# A minibinder on the helical face of a SnoaL-like domain

The surface covered by this binder belongs to a SnoaL-like domain-containing protein and is built mostly from helices, with neighbouring strands and loops completing the site. It presents a patch of aromatic and aliphatic side chains, together with lysines, histidines and glutamines that offer polar partners.

Target sequence: MTETTGKALAVARIYAEAIASKDVNKIMSVSAEDVICTSPLGQIGGAAAFRGFQEGFAKMIKKVTVVAVFGDDEHAVIVYDADTHPVANAVVAEHLVVNNGKIATTRVIYDASPFAAYVASLQAQH

Starting minibinder, 82 residues: SLGSKEEYVAQAEAIESDEDLVNFLDDVMDNDPENDDAIDAVLAIVIRRLLDDKEPAAIDEFEEIFGPPMPAYILLQEIRQQ

A model of the two together, with the target as the first chain:
Amino acid sequence: MTETTGKALAVARIYAEAIASKDVNKIMSVSAEDVICTSPLGQIGGAAAFRGFQEGFAKMIKKVTVVAVFGDDEHAVIVYDADTHPVANAVVAEHLVVNNGKIATTRVIYDASPFAAYVASLQAQH
Amino acid sequence: SLGSKEEYVAQAEAIESDEDLVNFLDDVMDNDPENDDAIDAVLAIVIRRLLDDKEPAAIDEFEEIFGPPMPAYILLQEIRQQ
């Protein structure tokens, strides 16, 4: 019996590796034209806005380490550690829905508390 | 790196326009992307200045260049809550 490779799992592996290599063109190549990205800070829709999202993220990260990728034919989850310019070890998870070999939606989940602590430290020196 | 942290910091501190300071950070990131210490130091100056002055045009410029992803948007949310 060979392992079943899920279609969303396969896309998620490409997406996670592209995030880690800061390859925004590759990210867009696996994203739907009408992709929807939802995070704790709001929702963006469409390929142009999603490219801007990914370009801004790539600018602010020093290093991304992929922790895990899971998925089946429709859904995937990626978990990665982001080492960002203001804060190390920001943990991110994304729940992906994949249709027709393209990311249709991503829901981004992260812990914002290290960033609040960073801003507070700058204010304390104020 | 292409410049010293101390040189970048001095240049950042000399910039009076908060919007120009935000663009300076973007220039440092574009021209010297591996100089983590300098980028972090200039970023701290930018964030402190946005917190102090709360100039809408500079906050909007920071969001336009670095948003909407989590590092920049979280920082913006903290700035806007002040």

Every structure described here is predicted, and every change in binding is a computational estimate, with nothing measured. Each mutant is made from the running best, initially the starting design, and compared with it.

## The binder's loop and helices 2 to 4

M70Y alters the loop between binder helices 4 and 5, where Met70 lies against the target's Phe57, Tyr110 and Phe115. Predicted binding is essentially unchanged, and methionine stays. The tyrosine keeps Phe57 and Tyr110 but exchanges Phe115 for target Val92, while binder Arg48 gains a contact with target His126. One set of hydrophobic contacts seems to replace another of similar worth.

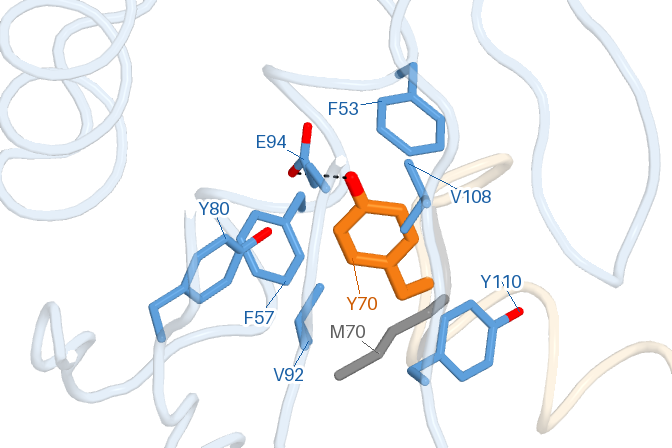
M70Y, with the old side chain in gray, the new one in orange and target residues in blue, including Phe57, Val92 and Tyr110. The close-ups each come from a single predicted structure, whose polar contacts are dashed; the text follows the consensus of the predictions, so the two can differ.

In binder helix 3, D40Y replaces an aspartate that forms a salt bridge with target Lys62 and rests against target His85, to which it also hydrogen-bonds. The mutant is predicted to bind far more weakly and is set aside. No reliable pose emerges, so the tyrosine's contacts are unknown. Losing the carboxylate probably breaks both polar interactions, and the large ring may also crowd the site.

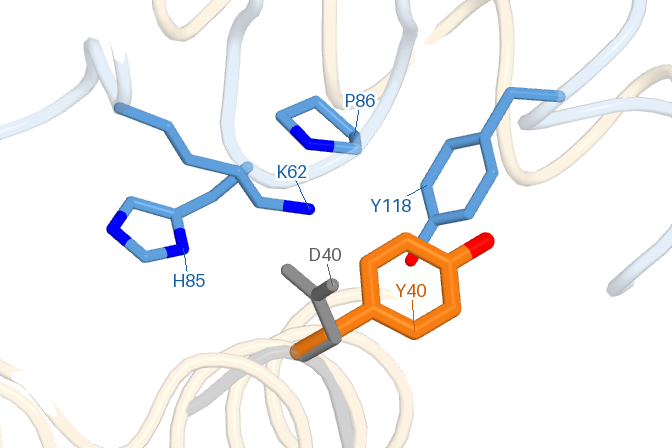
D40Y superimposed on the running best's pose, beside target Lys62, His85, Pro86 and Tyr118.

I65V shortens a residue in binder helix 4 that only grazes target Lys59. Predicted binding stays about level, so isoleucine remains. Valine makes no lasting contact with the target, which suggests that the deleted carbon contributes little.

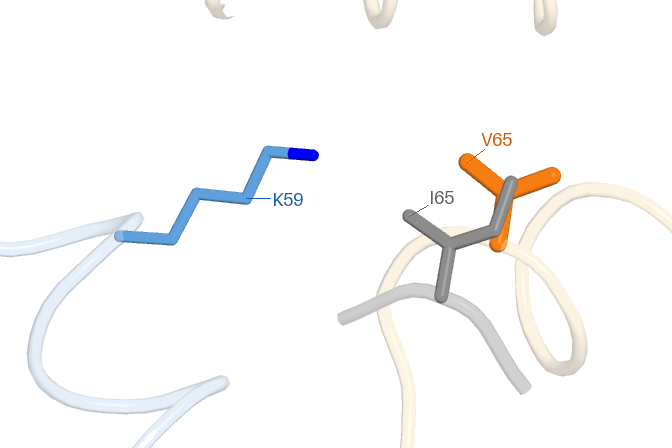
I65V beside target Lys59.

L43E places a carboxylate in binder helix 3, where Leu43 sits against the target's His85 and Pro86. Predicted binding is greatly reduced, and leucine is kept. The binder shifts, with Glu43 hydrogen-bonding to target Tyr118 and touching Leu122. Binder Asp40 loses its salt bridge to target Lys62, which pairs with binder Asp36 instead. A charge is probably too costly to bury in the leucine's place, and the new polar contacts apparently do not compensate.

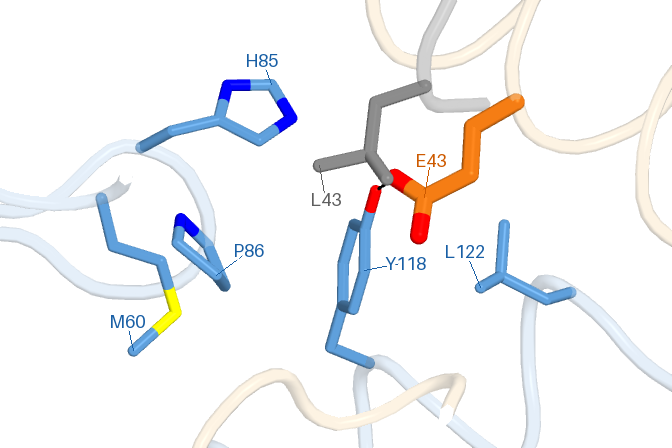
L43E with target Met60, His85, Pro86, Tyr118 and Leu122.

Asp26, in binder helix 2, forms a salt bridge with target Lys59, and D26G removes its side chain. There is no appreciable change in predicted binding, and the substitution is not carried forward. Glycine has no persistent partner on the target. The bridge may be worth little because water competes for both charges, or because binder Asp30 pairs with the same lysine.

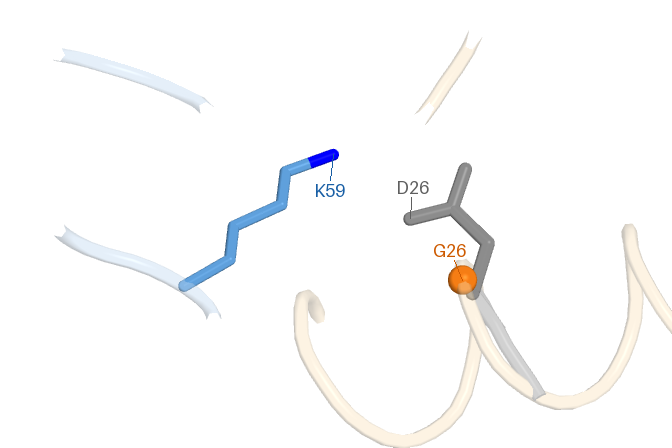
D26G beside target Lys59.

D36F puts an aromatic ring into binder helix 3 in place of an aspartate that leans on target Lys62. This mutant is predicted to bind much more weakly and is dropped. Its placement on the target is too uncertain for contacts to be read. A small acidic side chain plausibly suits the lysine's surroundings better than a bulky nonpolar one, although size and charge cannot be separated here.

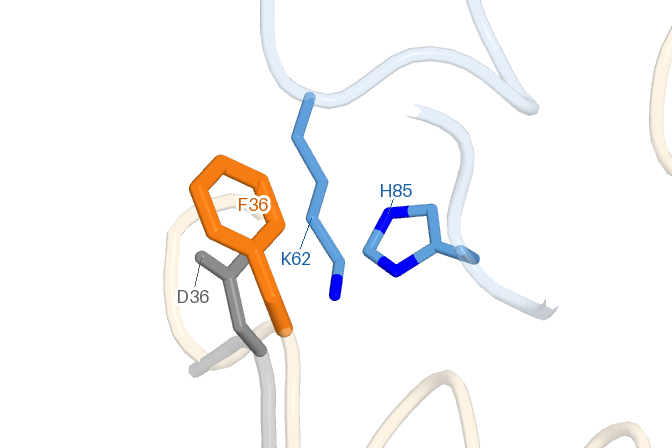
D36F overlaid on the running best's pose, near target Lys62 and His85.

In the binder loop, P69Y replaces a proline that lies across the target's Phe53, Gly56 and Phe57. Predicted binding is about the same, leaving the running best as it is. Tyrosine touches both phenylalanines but no longer Gly56. The proline's rigid ring therefore appears dispensable, while an aromatic ring brings no net benefit.

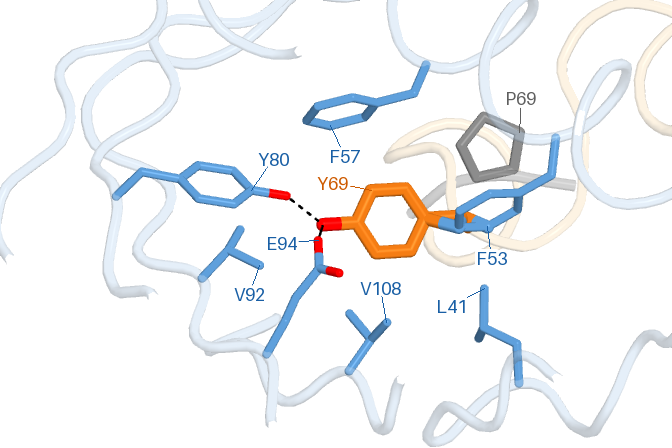
P69Y among target residues including Leu41, Phe53, Phe57 and Tyr80.

D30S neutralizes the other aspartate of binder helix 2 that is paired with target Lys59. The mutant is predicted to bind about as tightly as the running best, which keeps Asp30. Serine holds no stable contact with the target. Taken with D26G, this suggests that either bridge can be spared singly, though it says nothing about losing both.

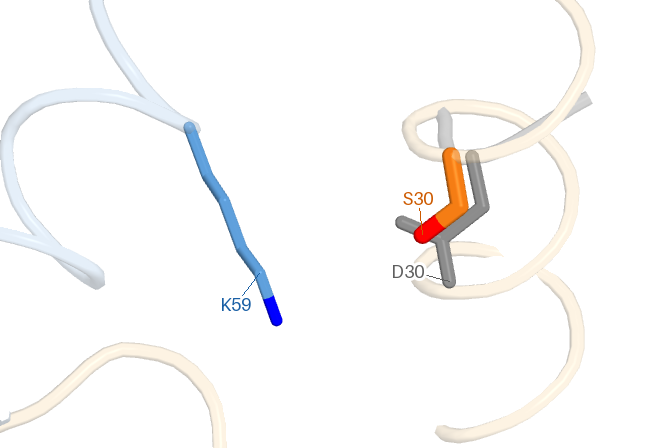
D30S beside target Lys59.

Ile39 of binder helix 3 rests on target His85, and I39R exchanges it for a long, positively charged side chain. Predicted binding is sharply reduced, so isoleucine stays. The mutant yields no trustworthy pose. Arginine may be a poor substitute for a compact nonpolar surface against the histidine ring, and its charge may be unwelcome near target Lys62.

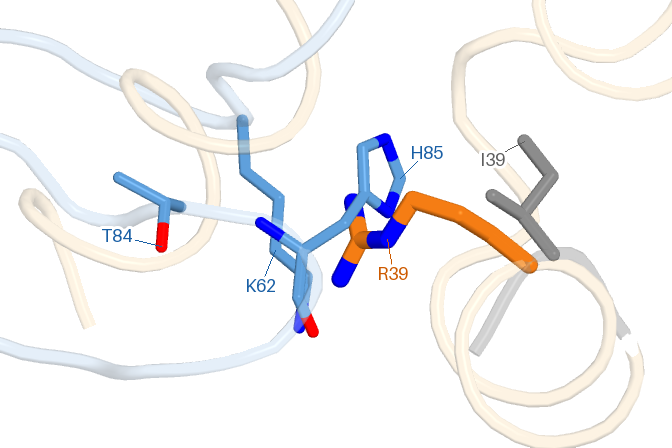
I39R placed on the running best's pose, with target Lys62, Thr84 and His85.

## Helix 5 and the contact at target Pro86

Y73M replaces a tyrosine in binder helix 5 that touches Leu41, in a loop of the target. The mutant is predicted to bind more tightly and becomes the running best. Met73 touches the same leucine, so the contacts alone do not explain the gain. A slimmer, more flexible side chain may settle beside Leu41 more easily than a rigid ring does.

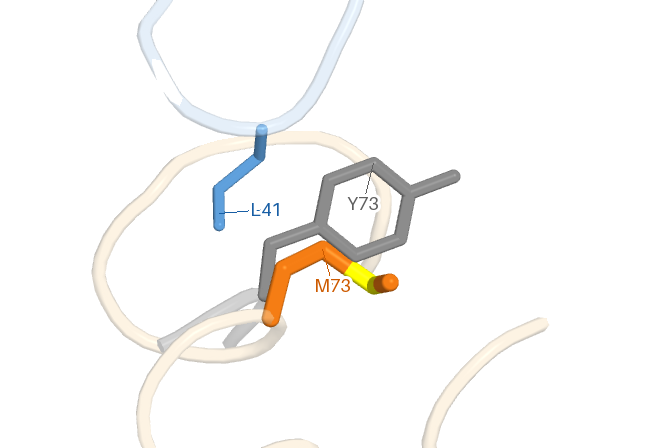
Y73M beside target Leu41.

Farther along helix 5, with Met73 now in place, E78L changes a glutamate that lies against the target's Ala116 and Val119. Predicted binding is effectively unchanged, and glutamate is retained. Leucine keeps both partners and also reaches target Phe115. The aliphatic stem of glutamate may already supply most of the useful packing, so that a more hydrophobic residue adds little.

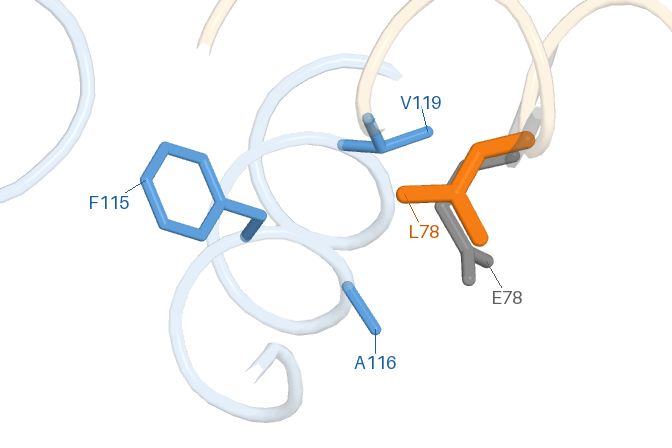
E78L with target Phe115, Ala116 and Val119.

L43A trims the binder leucine that covers target His85 and Pro86 down to a methyl group. The result is a large reduction in predicted binding, and the mutant is discarded. Alanine reaches only Pro86. Some contacts form elsewhere, including binder Asp36 with His85 and Asp40 with Pro86, but binder Leu75 loses target Pro86 and Tyr118, and binder Arg48 loses target Leu122. Since alanine brings no charge, the likely cause is an underfilled space. Together with L43E, this points to a need for nonpolar bulk at position 43.

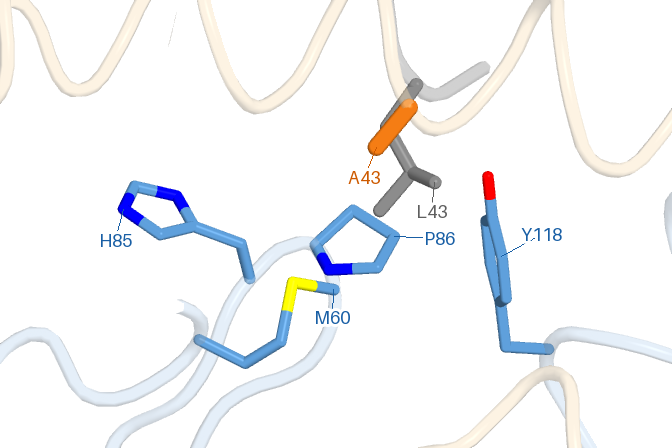
L43A with target Met60, His85, Pro86 and Tyr118.

## Around target Phe53 and Leu41

P69G removes the ring of the binder proline that contacts target Phe53, Gly56 and Phe57. Predicted binding is improved, and Gly69 joins Met73 in the running best. Glycine only brushes those residues and target Gly52, but its neighbours adjust: binder Pro68 gains contact with Gly52, and Met70 with Phe57. Binder Asp36 also meets target His85, while Met70 parts from target Phe115 and binder Ile74 from target Ala112. Because tyrosine also removes the proline yet gives no gain, the benefit probably comes from glycine's small size or backbone freedom, which may let the loop seat differently.

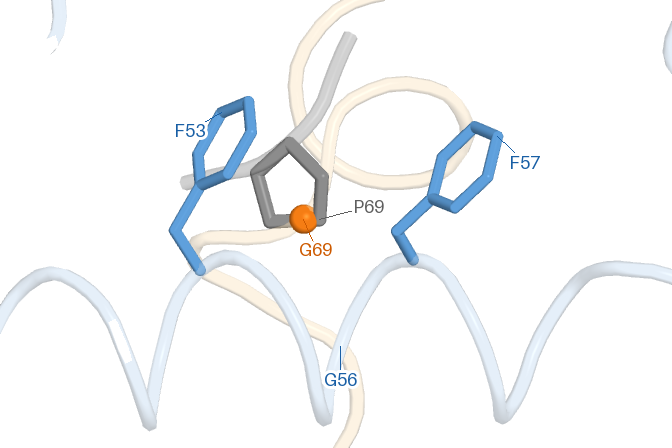
P69G with target Phe53, Gly56 and Phe57.

M73E introduces a negative charge where the binder's methionine lies against target Leu41. The mutant is predicted to bind more tightly, so the running best now carries Gly69 and Glu73. Glutamate still touches Leu41 and forms no salt bridge with the target. Elsewhere, binder Leu43, Ala44 and Ile65 pick up target Met60, Leu122 and Lys59, respectively. Binder Asp30 loses its bridge to Lys59, and binder Asp36 and Met70 lose target His85 and Val92.

Tyrosine, methionine and glutamate all touch the same leucine, so that contact does not account for their order. One possibility is that a partly exposed position favors a flexible stem with a water-friendly tip, allowing small adjustments across the interface.

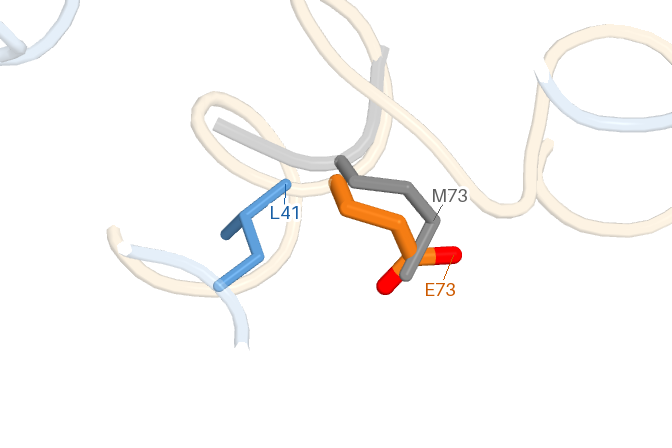
M73E beside target Leu41.

Binder Pro68 now sits against the target's Gly52 and Phe53, and P68K turns it into lysine. Predicted binding is reduced, and proline stays. Lysine makes only glancing contact with target Ile44 and Phe53. Binder Asp30 regains its salt bridge and Met70 its contact with target Val92, but binder Ala44 loses target Leu122, and binder Leu75 loses target Phe115 and Val119. Proline probably provides both a compact packing surface and a backbone constraint that helps position helix 5.

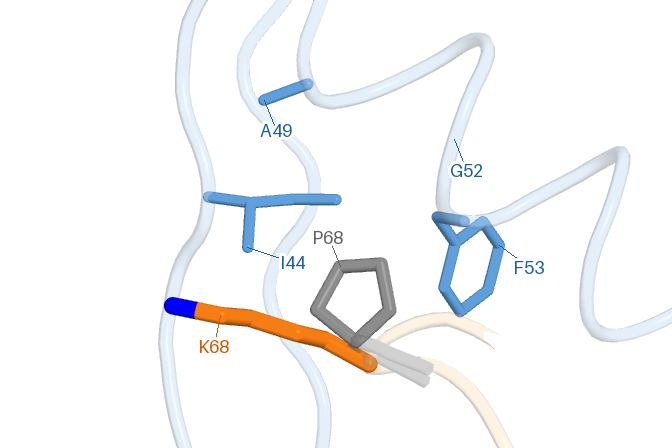
P68K with target Ile44, Ala49, Gly52 and Phe53.

P68R puts arginine in place of the same proline, against target Gly52 and Phe53. This mutant is predicted to bind more weakly and is not kept. Arginine merely skims target Ile44 and Phe53; the Asp30 bridge returns, and binder Ala44 and Leu75 suffer the same losses as with lysine. The shared pattern suggests that removing proline is the cause, although both replacements are long and positive, so length or charge could also contribute.

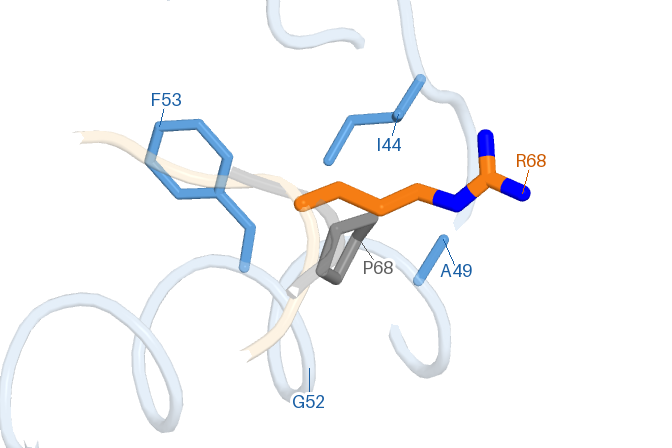
P68R with target Ile44, Ala49, Gly52 and Phe53.

## Helix 3, from target Met60 to His126

L43F enlarges binder Leu43, which in the running best nestles against target Met60, His85 and Pro86. The substitution reduces predicted binding, and leucine remains. Phenylalanine keeps the same partners, but the surrounding contacts rearrange. Binder Ala44, Ile65 and Pro71 lose target Leu122, Lys59 and Pro86, respectively, while binder Asp30, Asp36 and Ile47 engage target Lys59, His85 and Tyr118. The penalty is milder than those of alanine and glutamate in earlier backgrounds, which suggests that the ring has suitable chemistry but a less suitable size or shape.

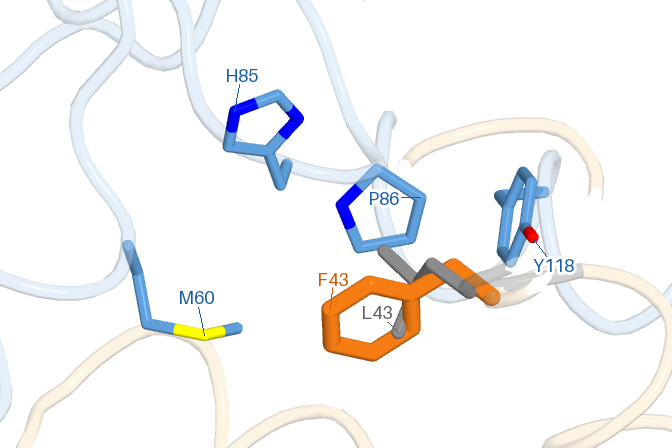
L43F with target Met60, His85, Pro86 and Tyr118.

R48S shortens a binder arginine that rests against His126, at the end of the target chain. Predicted binding is much the same, and the running best keeps arginine. Serine lies only at the edge of contact with target Leu122 and His126. A long side chain meeting a possibly mobile chain end seems to contribute little.

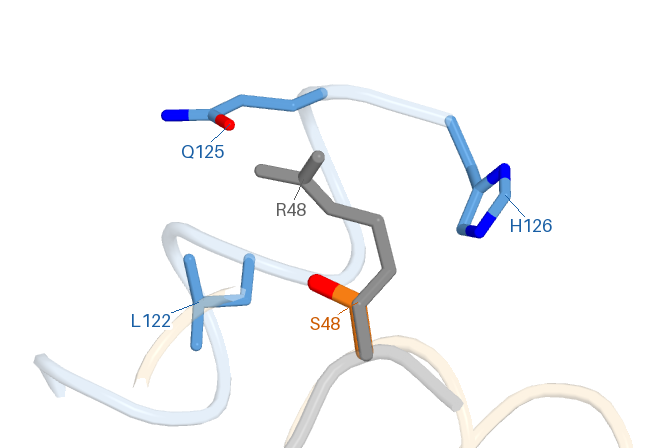
R48S with target Leu122, Gln125 and His126.

## The interface as a whole

The best design overall is P69G/Y73E, with position 73 reached by way of methionine. It is predicted to bind far more tightly than the starting design, and its interface is modelled with confidence.

Final sequence: SLGSKEEYVAQAEAIESDEDLVNFLDDVMDNDPENDDAIDAVLAIVIRRLLDDKEPAAIDEFEEIFGPGMPAEILLQEIRQQ

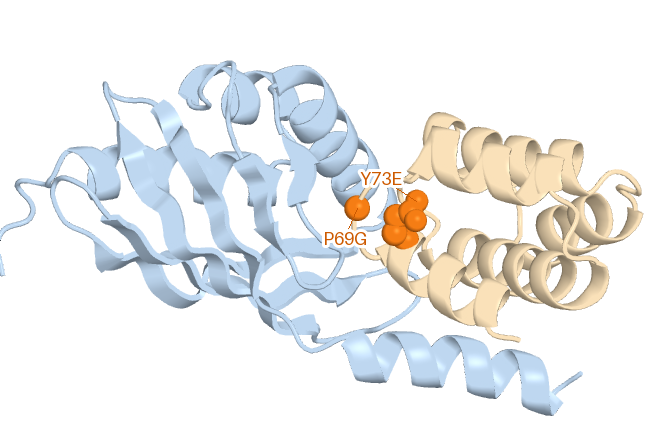
The whole final complex, with the target in pale blue, the binder in pale orange and the side chains that differ from the start (P69G/Y73E) as orange spheres.

The predictions favor a binder whose helix 3 closely matches the target patch formed by Met60, Lys62, His85 and Pro86. That means an aspartate at binder position 40 to pair with the lysine and histidine, another at 36, and aliphatic side chains at 39 and 43. Leucine is preferred at 43 over a smaller, an aromatic or an acidic residue. Aromatic rings at 36 or 40 and arginine at 39 are also best avoided.

Against target Gly52, Phe53 and Phe57, the predictions favor proline at binder position 68 followed by glycine at 69, and disfavor long basic side chains at 68. Beside target Leu41, binder position 73 does best with glutamate, then methionine, then tyrosine. Binder Met70, Pro71, Ile74 and Leu75 cover the hydrophobic surface around target Phe115 in the model, although only Met70 is varied here, and it tolerates tyrosine. The single substitutions at binder positions 26, 30, 48, 65 and 78 leave predicted binding about where it is, making these the likeliest places to accept further change.